Biochemist: The target is an SMI1/KNR4 family protein from Gammaproteobacteria: MDTTKLSDTKLAALSAAHPTLPSEYFAYLRDVGWGEAVSGRMIYSGPVAPQDVYGATFSRTDIVLLGDDLQGYCFGYDRTASAYGETTPSGDWQAWPADKGLRHHVGA

The starting binder is a nanobody, numbered sequentially along its chain: QVQLQESGGGLVQAGGSLRLSCVASGRGNISFRAVWFRQAPGKERKFVAAILLDDPHYAESVKGRFTISRDNAKNTVHLQMNSLKPEDTAVYYCHSMVGNGRDSYWGKGTQVTVSS

Computed backbone of the complex, before any changes:
């Protein structure tokens, strides 16, 4: 695992820009950090619009992407459903079980 | 079809420098992130550096010596490698998710050999 923790200044700016993202996500960036997690997944230094990854025609505007598996599939957060999830091989969104957080799924 | 192509490897003496490039071709681009990995003989592939938009991230072993940068106009990512050491000897691979979505791409790799 090779990660970089975000500074308090960057975290404050990021949380202010993304008020609907869970405090657990910002705590992960503070305490574990962004970069390559133990599971081999890549955690981004901040949320990414799925249109920046999949193109302007990606229909979900309530999702932000938080990382990927280095295999072409992203994971992220659904701001409307208040749930983490991932892209499926068919290109659809699939929520992760609600009883598990980001840290469990990325193997921190 | 999108392809990633690394270049800039070679043989260099310890203390020297090399500049690696990774170019995406075809209809895709190196959109939001690119990653450099390296693999020494008989070892697993290891993370070296990544750039997410404009934010760089480095493995501890290369901090202060390597600099990753992106040129979006040329669809290219660079890895400037300074103060090279024999332990930096490896094949260096570029990895990106190219701009239209669901595929990830690895280049074929470029050999870096640092002699003592």
């Amino acid at each position: 695992m090779d990660t970089t923790k975000l500074s308090d200044t960057k975290l404050a700016a990021l949380s202010a820009a993304h008020p609907t993202l869970p405090s657990e996500y910002f705590a992960y960036l503070r305490d574990v950090g962004w970069g390559e997690a133990v599971s081999g997944r890549m955690i981004y230094s901040g949320p990414v619009a799925p249109q920046d990854v999949y193109g302007a025609t990606f229909s979900r505007t309530d999702i932000v992407l938080l990382g990927d598996d280095l295999q072409g599939y992203c994971f992220g957060y659904d701001r409307t459903a208040s749930a983490y999830g991932e892209t499926t091989p068919s290109g659809d969104w699939q929520a992760w079980p609600a009883d598990k957080g980001l840290r469990h799924h990325v193997g921190a | 079809q999108v392809q990633l192509q690394e270049s800039g490897g070679g043989l260099v003496q310890a203390g020297g420098s090399l500049r690696l490039s990774c170019v995406a071709s075809g209809r895709g681009n190196i959109s939001f992130r690119a990653v450099w990995f390296r693999q020494a003989p008989g070892k697993e592939r290891k993370f070296v550096a990544a750039i997410l938009l404009d934010d760089p991230h480095y493995a501890e072993s290369v901090k202060g010596r390597f600099t990753i940068s992106r040129d979006n106009a040329k669809n290219t990512v660079h890895l400037q490698m300074n103060s090279l050491k024999p332990e930096d000897t490896a094949v260096y691979y570029c990895h990106s998710m190219v701009g239209n979505g669901r595929d990830s791409y690895w280049g074929k790799g470029t050999q870096v050999t640092v002699s003592s």

Structural biologist: All structures and binding changes here are computed predictions, not laboratory measurements.

Biochemist: How would binding shift if the binder took on R33T/L52M/R102Y/D103Y?

Structural biologist: It is predicted to stay about level, so the starting design remains the parent sequence. In CDR1, R33T trades a salt bridge with target D68 for a hydrogen bond and packing against target M42 and L70. In CDR2, L52M keeps target Y44, leaves S45 and reaches W34 and M42. Neither new CDR3 tyrosine does much at the interface. The added packing may offset the lost charge pair.

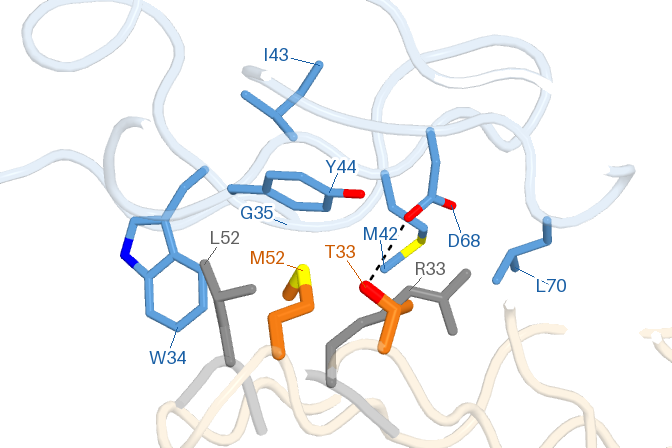
L52M and R33T near target W34, M42, Y44, D68 and L70, with old side chains gray, new ones orange and target residues blue. These views use one predicted model apiece and draw its polar contacts as dashes; the text goes by what most predictions agree on, which may be fewer bonds.

Biochemist: Would you classify F32L/D55S as enhancing, neutral or detrimental to affinity?

Structural biologist: Strongly detrimental in the prediction, and it is dropped. In the parent sequence, F32 rests on target V53, while D55 lies against target W34 and hydrogen-bonds to S45. The variant cannot be placed reliably on the target. A short, uncharged serine may be a poor replacement for that aspartate, but this round cannot separate the two substitutions.

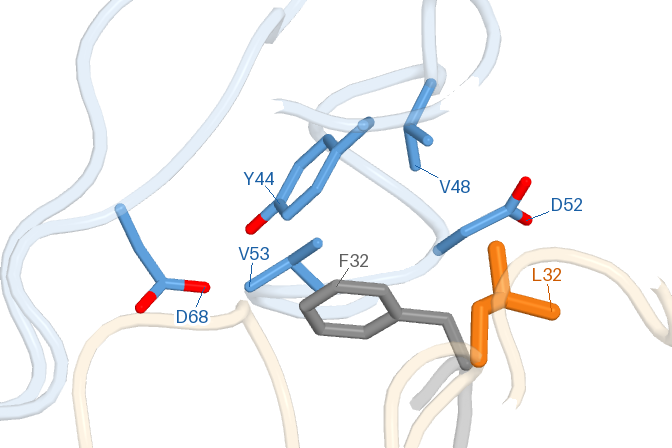
F32L overlaid on the parent's pose, near target Y44, V48 and V53.

Biochemist: I need a binder at least as good as the parent sequence. Does L52M/H57A/V98F/G99I clear that bar?

Structural biologist: Yes, it is predicted to surpass it, and becomes the parent sequence. Binder M52 adds target W34 to leucine's contacts with Y44 and S45. H57A gives up hydrogen bonds to target T4 and the D2 backbone but still touches W34. Binder A50 and A59 now meet target W34 and D2, respectively, while F98 and I99 in CDR3 only graze the surface. A flexible methionine and a smaller residue 57 may let CDR2 settle around the tryptophan.

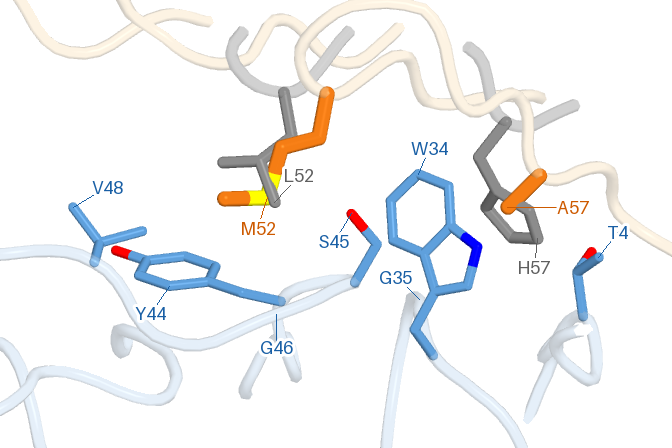
L52M and H57A beside target T4, W34, Y44 and S45.

Biochemist: After P56T, does binding go down?

Structural biologist: No, predicted binding goes up instead, and T56 is carried forward. Proline and threonine both just brush target T4 and W34, so the contacts do not explain the gain. Removing proline's ring might relax the CDR2 backbone.

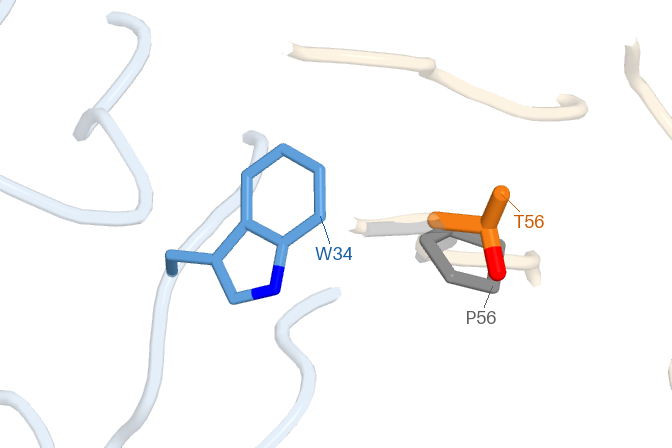
P56T next to target W34.

Biochemist: Verdict on I30T/S31I/F32L?

Structural biologist: Beneficial, as modelled, and all three join the parent sequence. Binder positions 30 and 31 make no lasting contact before or after. F32, by now touching target Y44, V48 and V53, gives way to a leucine resting only on V48. Binder R33 gains packing on target Y44, and binder N100 and R102 form backbone-to-backbone hydrogen bonds with target D52 and V53, while some contacts with target L70, Q71 and G72 disappear. The smaller leucine may make room for CDR3 to approach that helix. F32L also appears in the second round's large loss, which casts suspicion on D55S there.

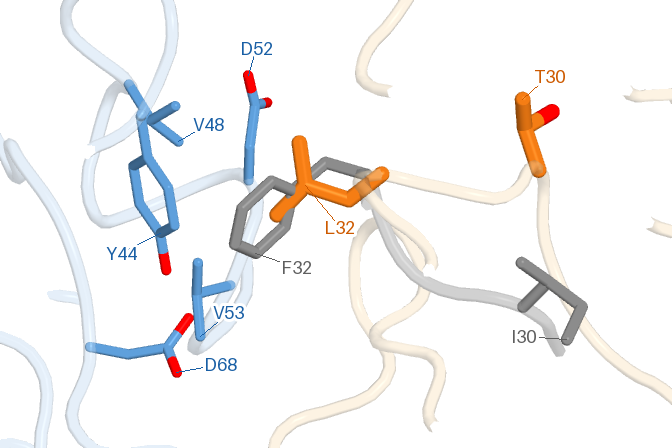
F32L and I30T, shown with target Y44, V48, D52 and V53.

Biochemist: What would M52F/A57Y do to binding?

Structural biologist: It is expected to weaken it greatly, so the parent sequence stands. Binder M52 and A57 both lie against target W34, with M52 also on Y44. No dependable binding arrangement emerges for the variant. Two rigid aromatic rings may be too much bulk beside the tryptophan.

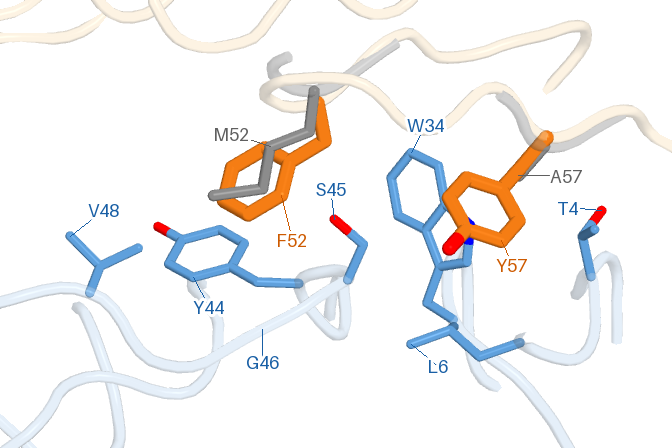
A57Y and M52F overlaid on the parent's pose, near target T4, W34 and Y44.

Biochemist: Is G101L enhancing, neutral or detrimental?

Structural biologist: Neutral by prediction, and glycine stays. Either residue at this CDR3 position only skims target V53, so the added hydrophobic side chain apparently finds little to bury itself against.

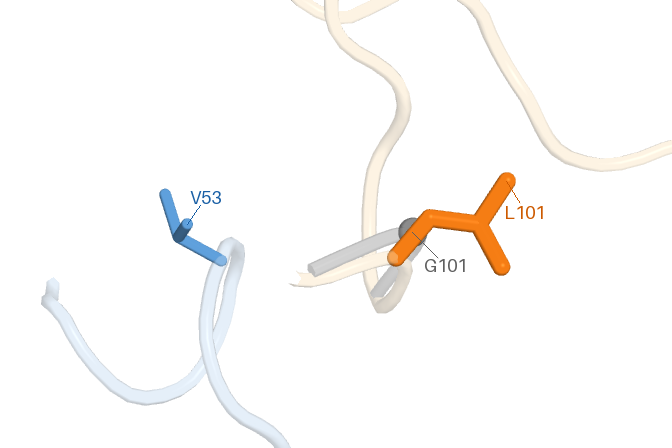
G101L beside target V53.

Biochemist: Does T56Y/F98V/N100L/G101R at least match the parent sequence?

Structural biologist: No, its predicted binding falls short, and it is set aside. Binder L100 keeps the backbone hydrogen bond to target D52 and adds packing there, while positions 56, 98 and 101 contribute little contact. Binder H95 regains a hydrogen bond to the backbone of target L70, but binder E60 loses its backbone bond to target D2. These mixed changes point to no single culprit.

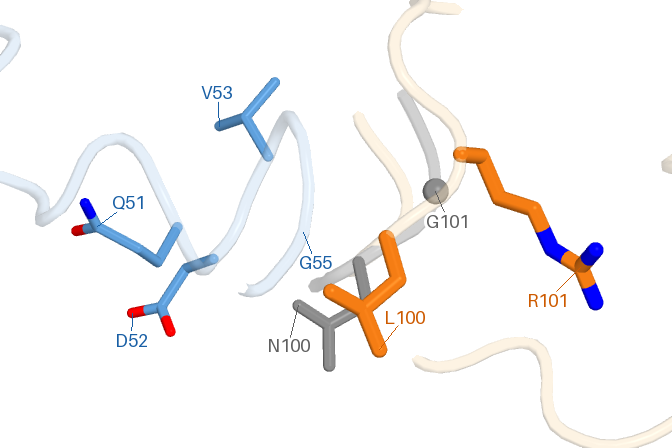
N100L and G101R near target Q51, D52, V53 and G55.

Biochemist: Does binding drop with I51Y/A57F?

Structural biologist: Yes, computed binding drops sharply, and neither is kept. In the parent sequence, I51 hardly reaches target W34, whereas A57 sits against it. The variant has no trustworthy placement from which to read contacts. This is another large loss with a big ring at binder position 57, which suggests crowding, although I51Y could also disturb the nanobody's own packing.

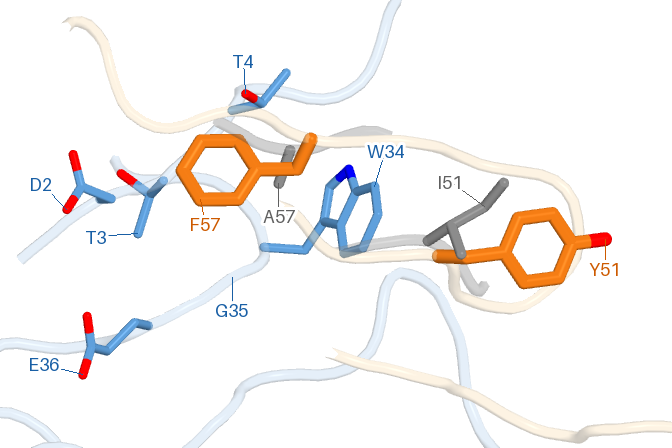
A57F and I51Y, shown with target D2, T4, W34 and E36.

Biochemist: Your verdict on R33I/D55L/F98H/R102L?

Structural biologist: Heavily detrimental in the prediction, so the parent sequence is unchanged. There, R33 forms a salt bridge with target D68, D55 forms one with target K10 and hydrogen-bonds to S45, and R102 bonds to the backbone of target V53 and Y54. Binder F98 is marginal. The variant finds no convincing fit, plausibly because isoleucine and leucine can supply neither charges nor side-chain hydrogen bonds.

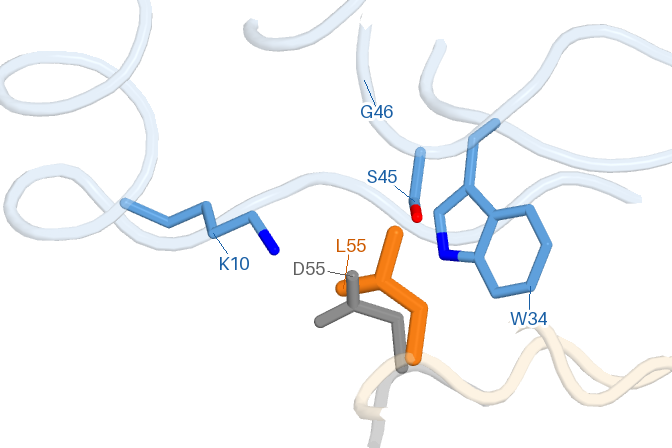
D55L overlaid on the parent's pose, near target K10, W34 and S45.

Biochemist: How would binding shift with L32Y?

Structural biologist: It is predicted to weaken, so leucine stays. Tyrosine still meets target V48, and binder R102 picks up target S90, but the backbone hydrogen bonds from binder R102 to target V53 and from binder E60 to target D2 are lost. The larger ring may nudge the binder out of alignment.

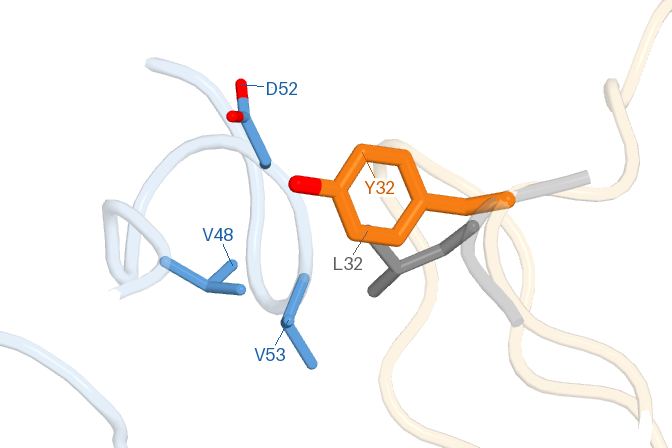
L32Y beside target V48, D52 and V53.

Biochemist: How would you classify the effect of G101S on affinity?

Structural biologist: Neutral, as computed, and it is not adopted. Binder S101 makes a backbone hydrogen bond with target V53, which glycine only brushes, but binder R102 loses its own to the same residue. The bond seems simply to change hands.

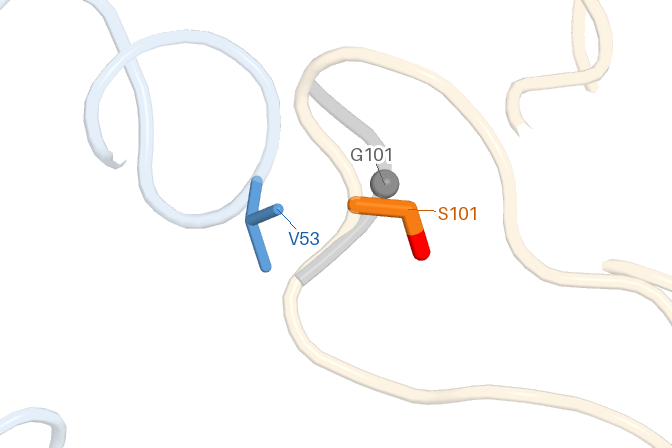
G101S next to target V53.

Biochemist: Is M52F alone at least as good as the parent sequence?

Structural biologist: No, its modelled binding is weaker, and methionine is retained. Phenylalanine keeps target W34 and Y44 and even adds S45 and V48, so touching more residues is no guarantee of a better fit. A flexible chain may follow this surface better than a flat ring. The loss is milder than with M52F/A57Y, implying that A57Y does additional harm in that pair.

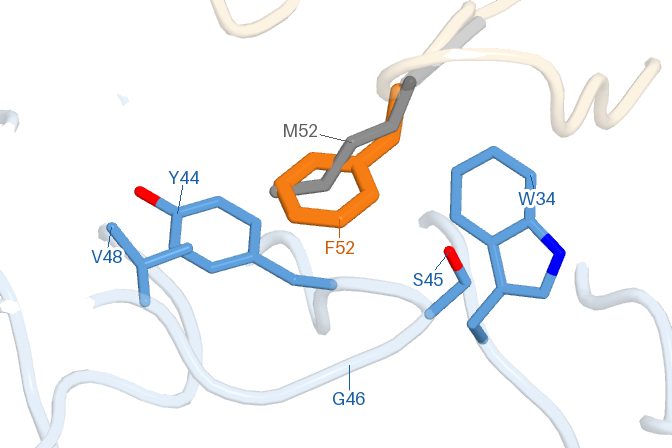
M52F among target W34, Y44, S45 and V48.

Biochemist: After A57S/S104G, does binding fall?

Structural biologist: No, it is predicted to rise, and this becomes the parent sequence. Binder S57 stays against target W34 and adds a hydrogen bond to T4. Binder position 104 goes from grazing target L70 to no lasting contact. Serine plausibly recovers a bond the original histidine makes, with much less bulk, though S104G may contribute too.

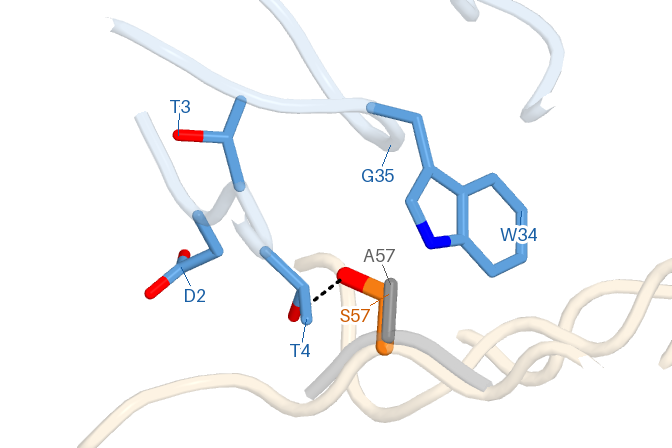
A57S near target D2, T4 and W34.

Biochemist: What is the verdict on R33S/S57T/N100I?

Structural biologist: Severely detrimental to predicted binding, and it is discarded. R33S loses both the salt bridge to target D68 and the packing on Y44. Binder I100 touches target L70 instead of bonding to the D52 backbone, and binder L32 leaves target V48, suggesting a rearranged interface. Binder T57 preserves serine's contacts, so the other two substitutions are likelier causes.

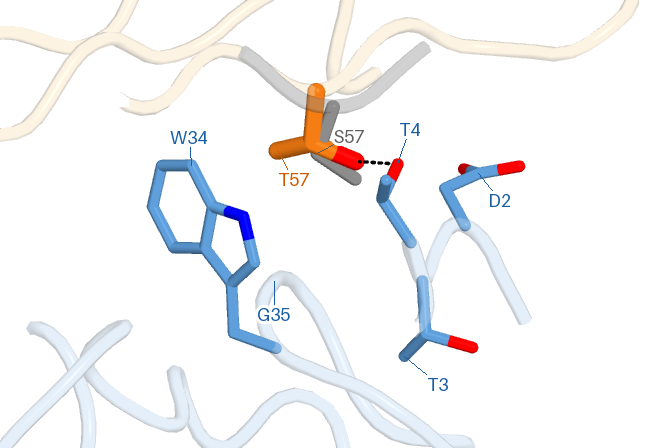
S57T near target D2, T4 and W34.

Biochemist: How would binding respond to L32M/A50S?

Structural biologist: It is expected to weaken, so neither is carried forward. Binder M32 spreads from target V48 onto Y44 and V53, much like the earlier phenylalanine, and S50 touches target W34 as alanine does. No lost contact explains the decline. A longer residue 32 or a hydroxyl against the tryptophan may be less suitable.

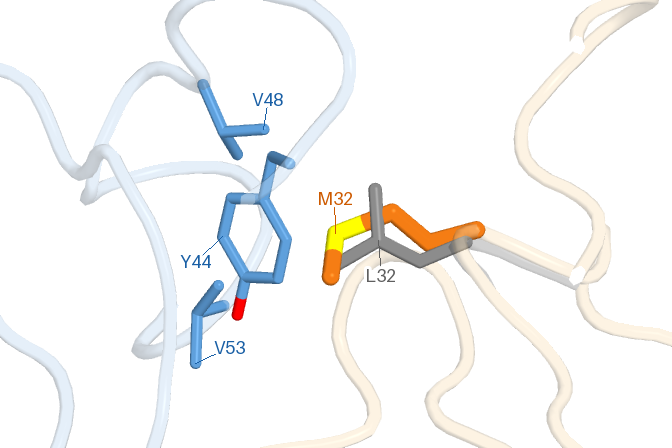
L32M beside target Y44, V48 and V53.

Biochemist: Enhancing, neutral or detrimental for D55R/Y58F?

Structural biologist: Detrimental by a wide predicted margin, and the parent sequence holds. Binder Y58 scarcely meets target D2 and T4, whereas D55 pairs with target K10, hydrogen-bonds to S45 and rests on W34. The variant's position on the target is unresolved, but a long, positive arginine near that lysine would plausibly turn attraction into repulsion.

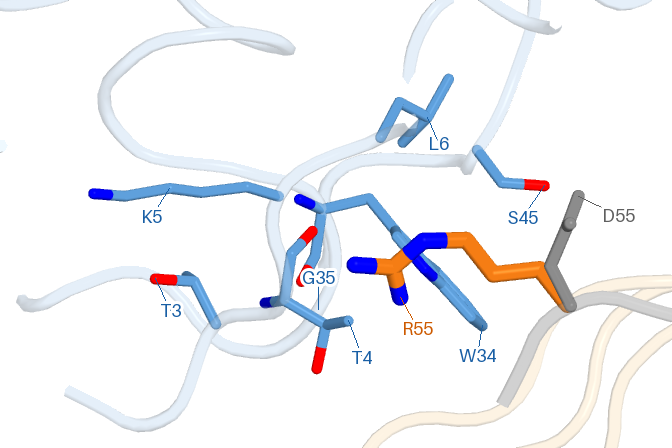
D55R overlaid on the parent's pose, near target T4, K5, W34 and S45.

Biochemist: Which design comes out best overall?

Structural biologist: The one carrying I30T/S31I/F32L/L52M/P56T/H57S/V98F/G99I/S104G, with a confidently modelled interface and far better predicted binding than the start: QVQLQESGGGLVQAGGSLRLSCVASGRGNTILRAVWFRQAPGKERKFVAAIMLDDTSYAESVKGRFTISRDNAKNTVHLQMNSLKPEDTAVYYCHSMFINGRDGYWGKGTQVTVSS

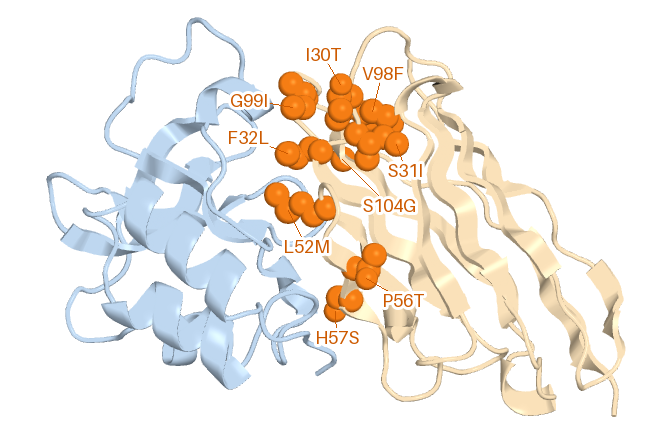
The final complex, with the target pale blue, the binder pale orange and side chains that differ from the start as orange spheres.

Biochemist: What does this target want from a binder?

Structural biologist: The predictions favor complementary charges, with binder R33 facing target D68, and binder D55 facing target K10 and S45. Every variant replacing D55 fares far worse, though always alongside other substitutions. So do those replacing R33, except the one with threonine, which still hydrogen-bonds to target D68.

Around target W34, they favor a compact CDR2, with alanine at 50, flexible methionine at 52, threonine over proline at 56, and a small residue at 57, serine being able to bond to target T4. At binder position 32, leucine against target V48 is preferred. The CDR3 backbone at 100 and 102 pairs with target D52 and V53, while binder position 101 tolerates leucine or serine without gain. Binder F37 and H95 cover target L70, and binder F47 and E60 meet target D2, though these positions go untested.

The predictions argue against removing or reversing the two charges, against phenylalanine or tyrosine at binder position 57, and against phenylalanine at 52 or tyrosine at 32. They favor modest side chains that fit closely and preserve the polar contacts.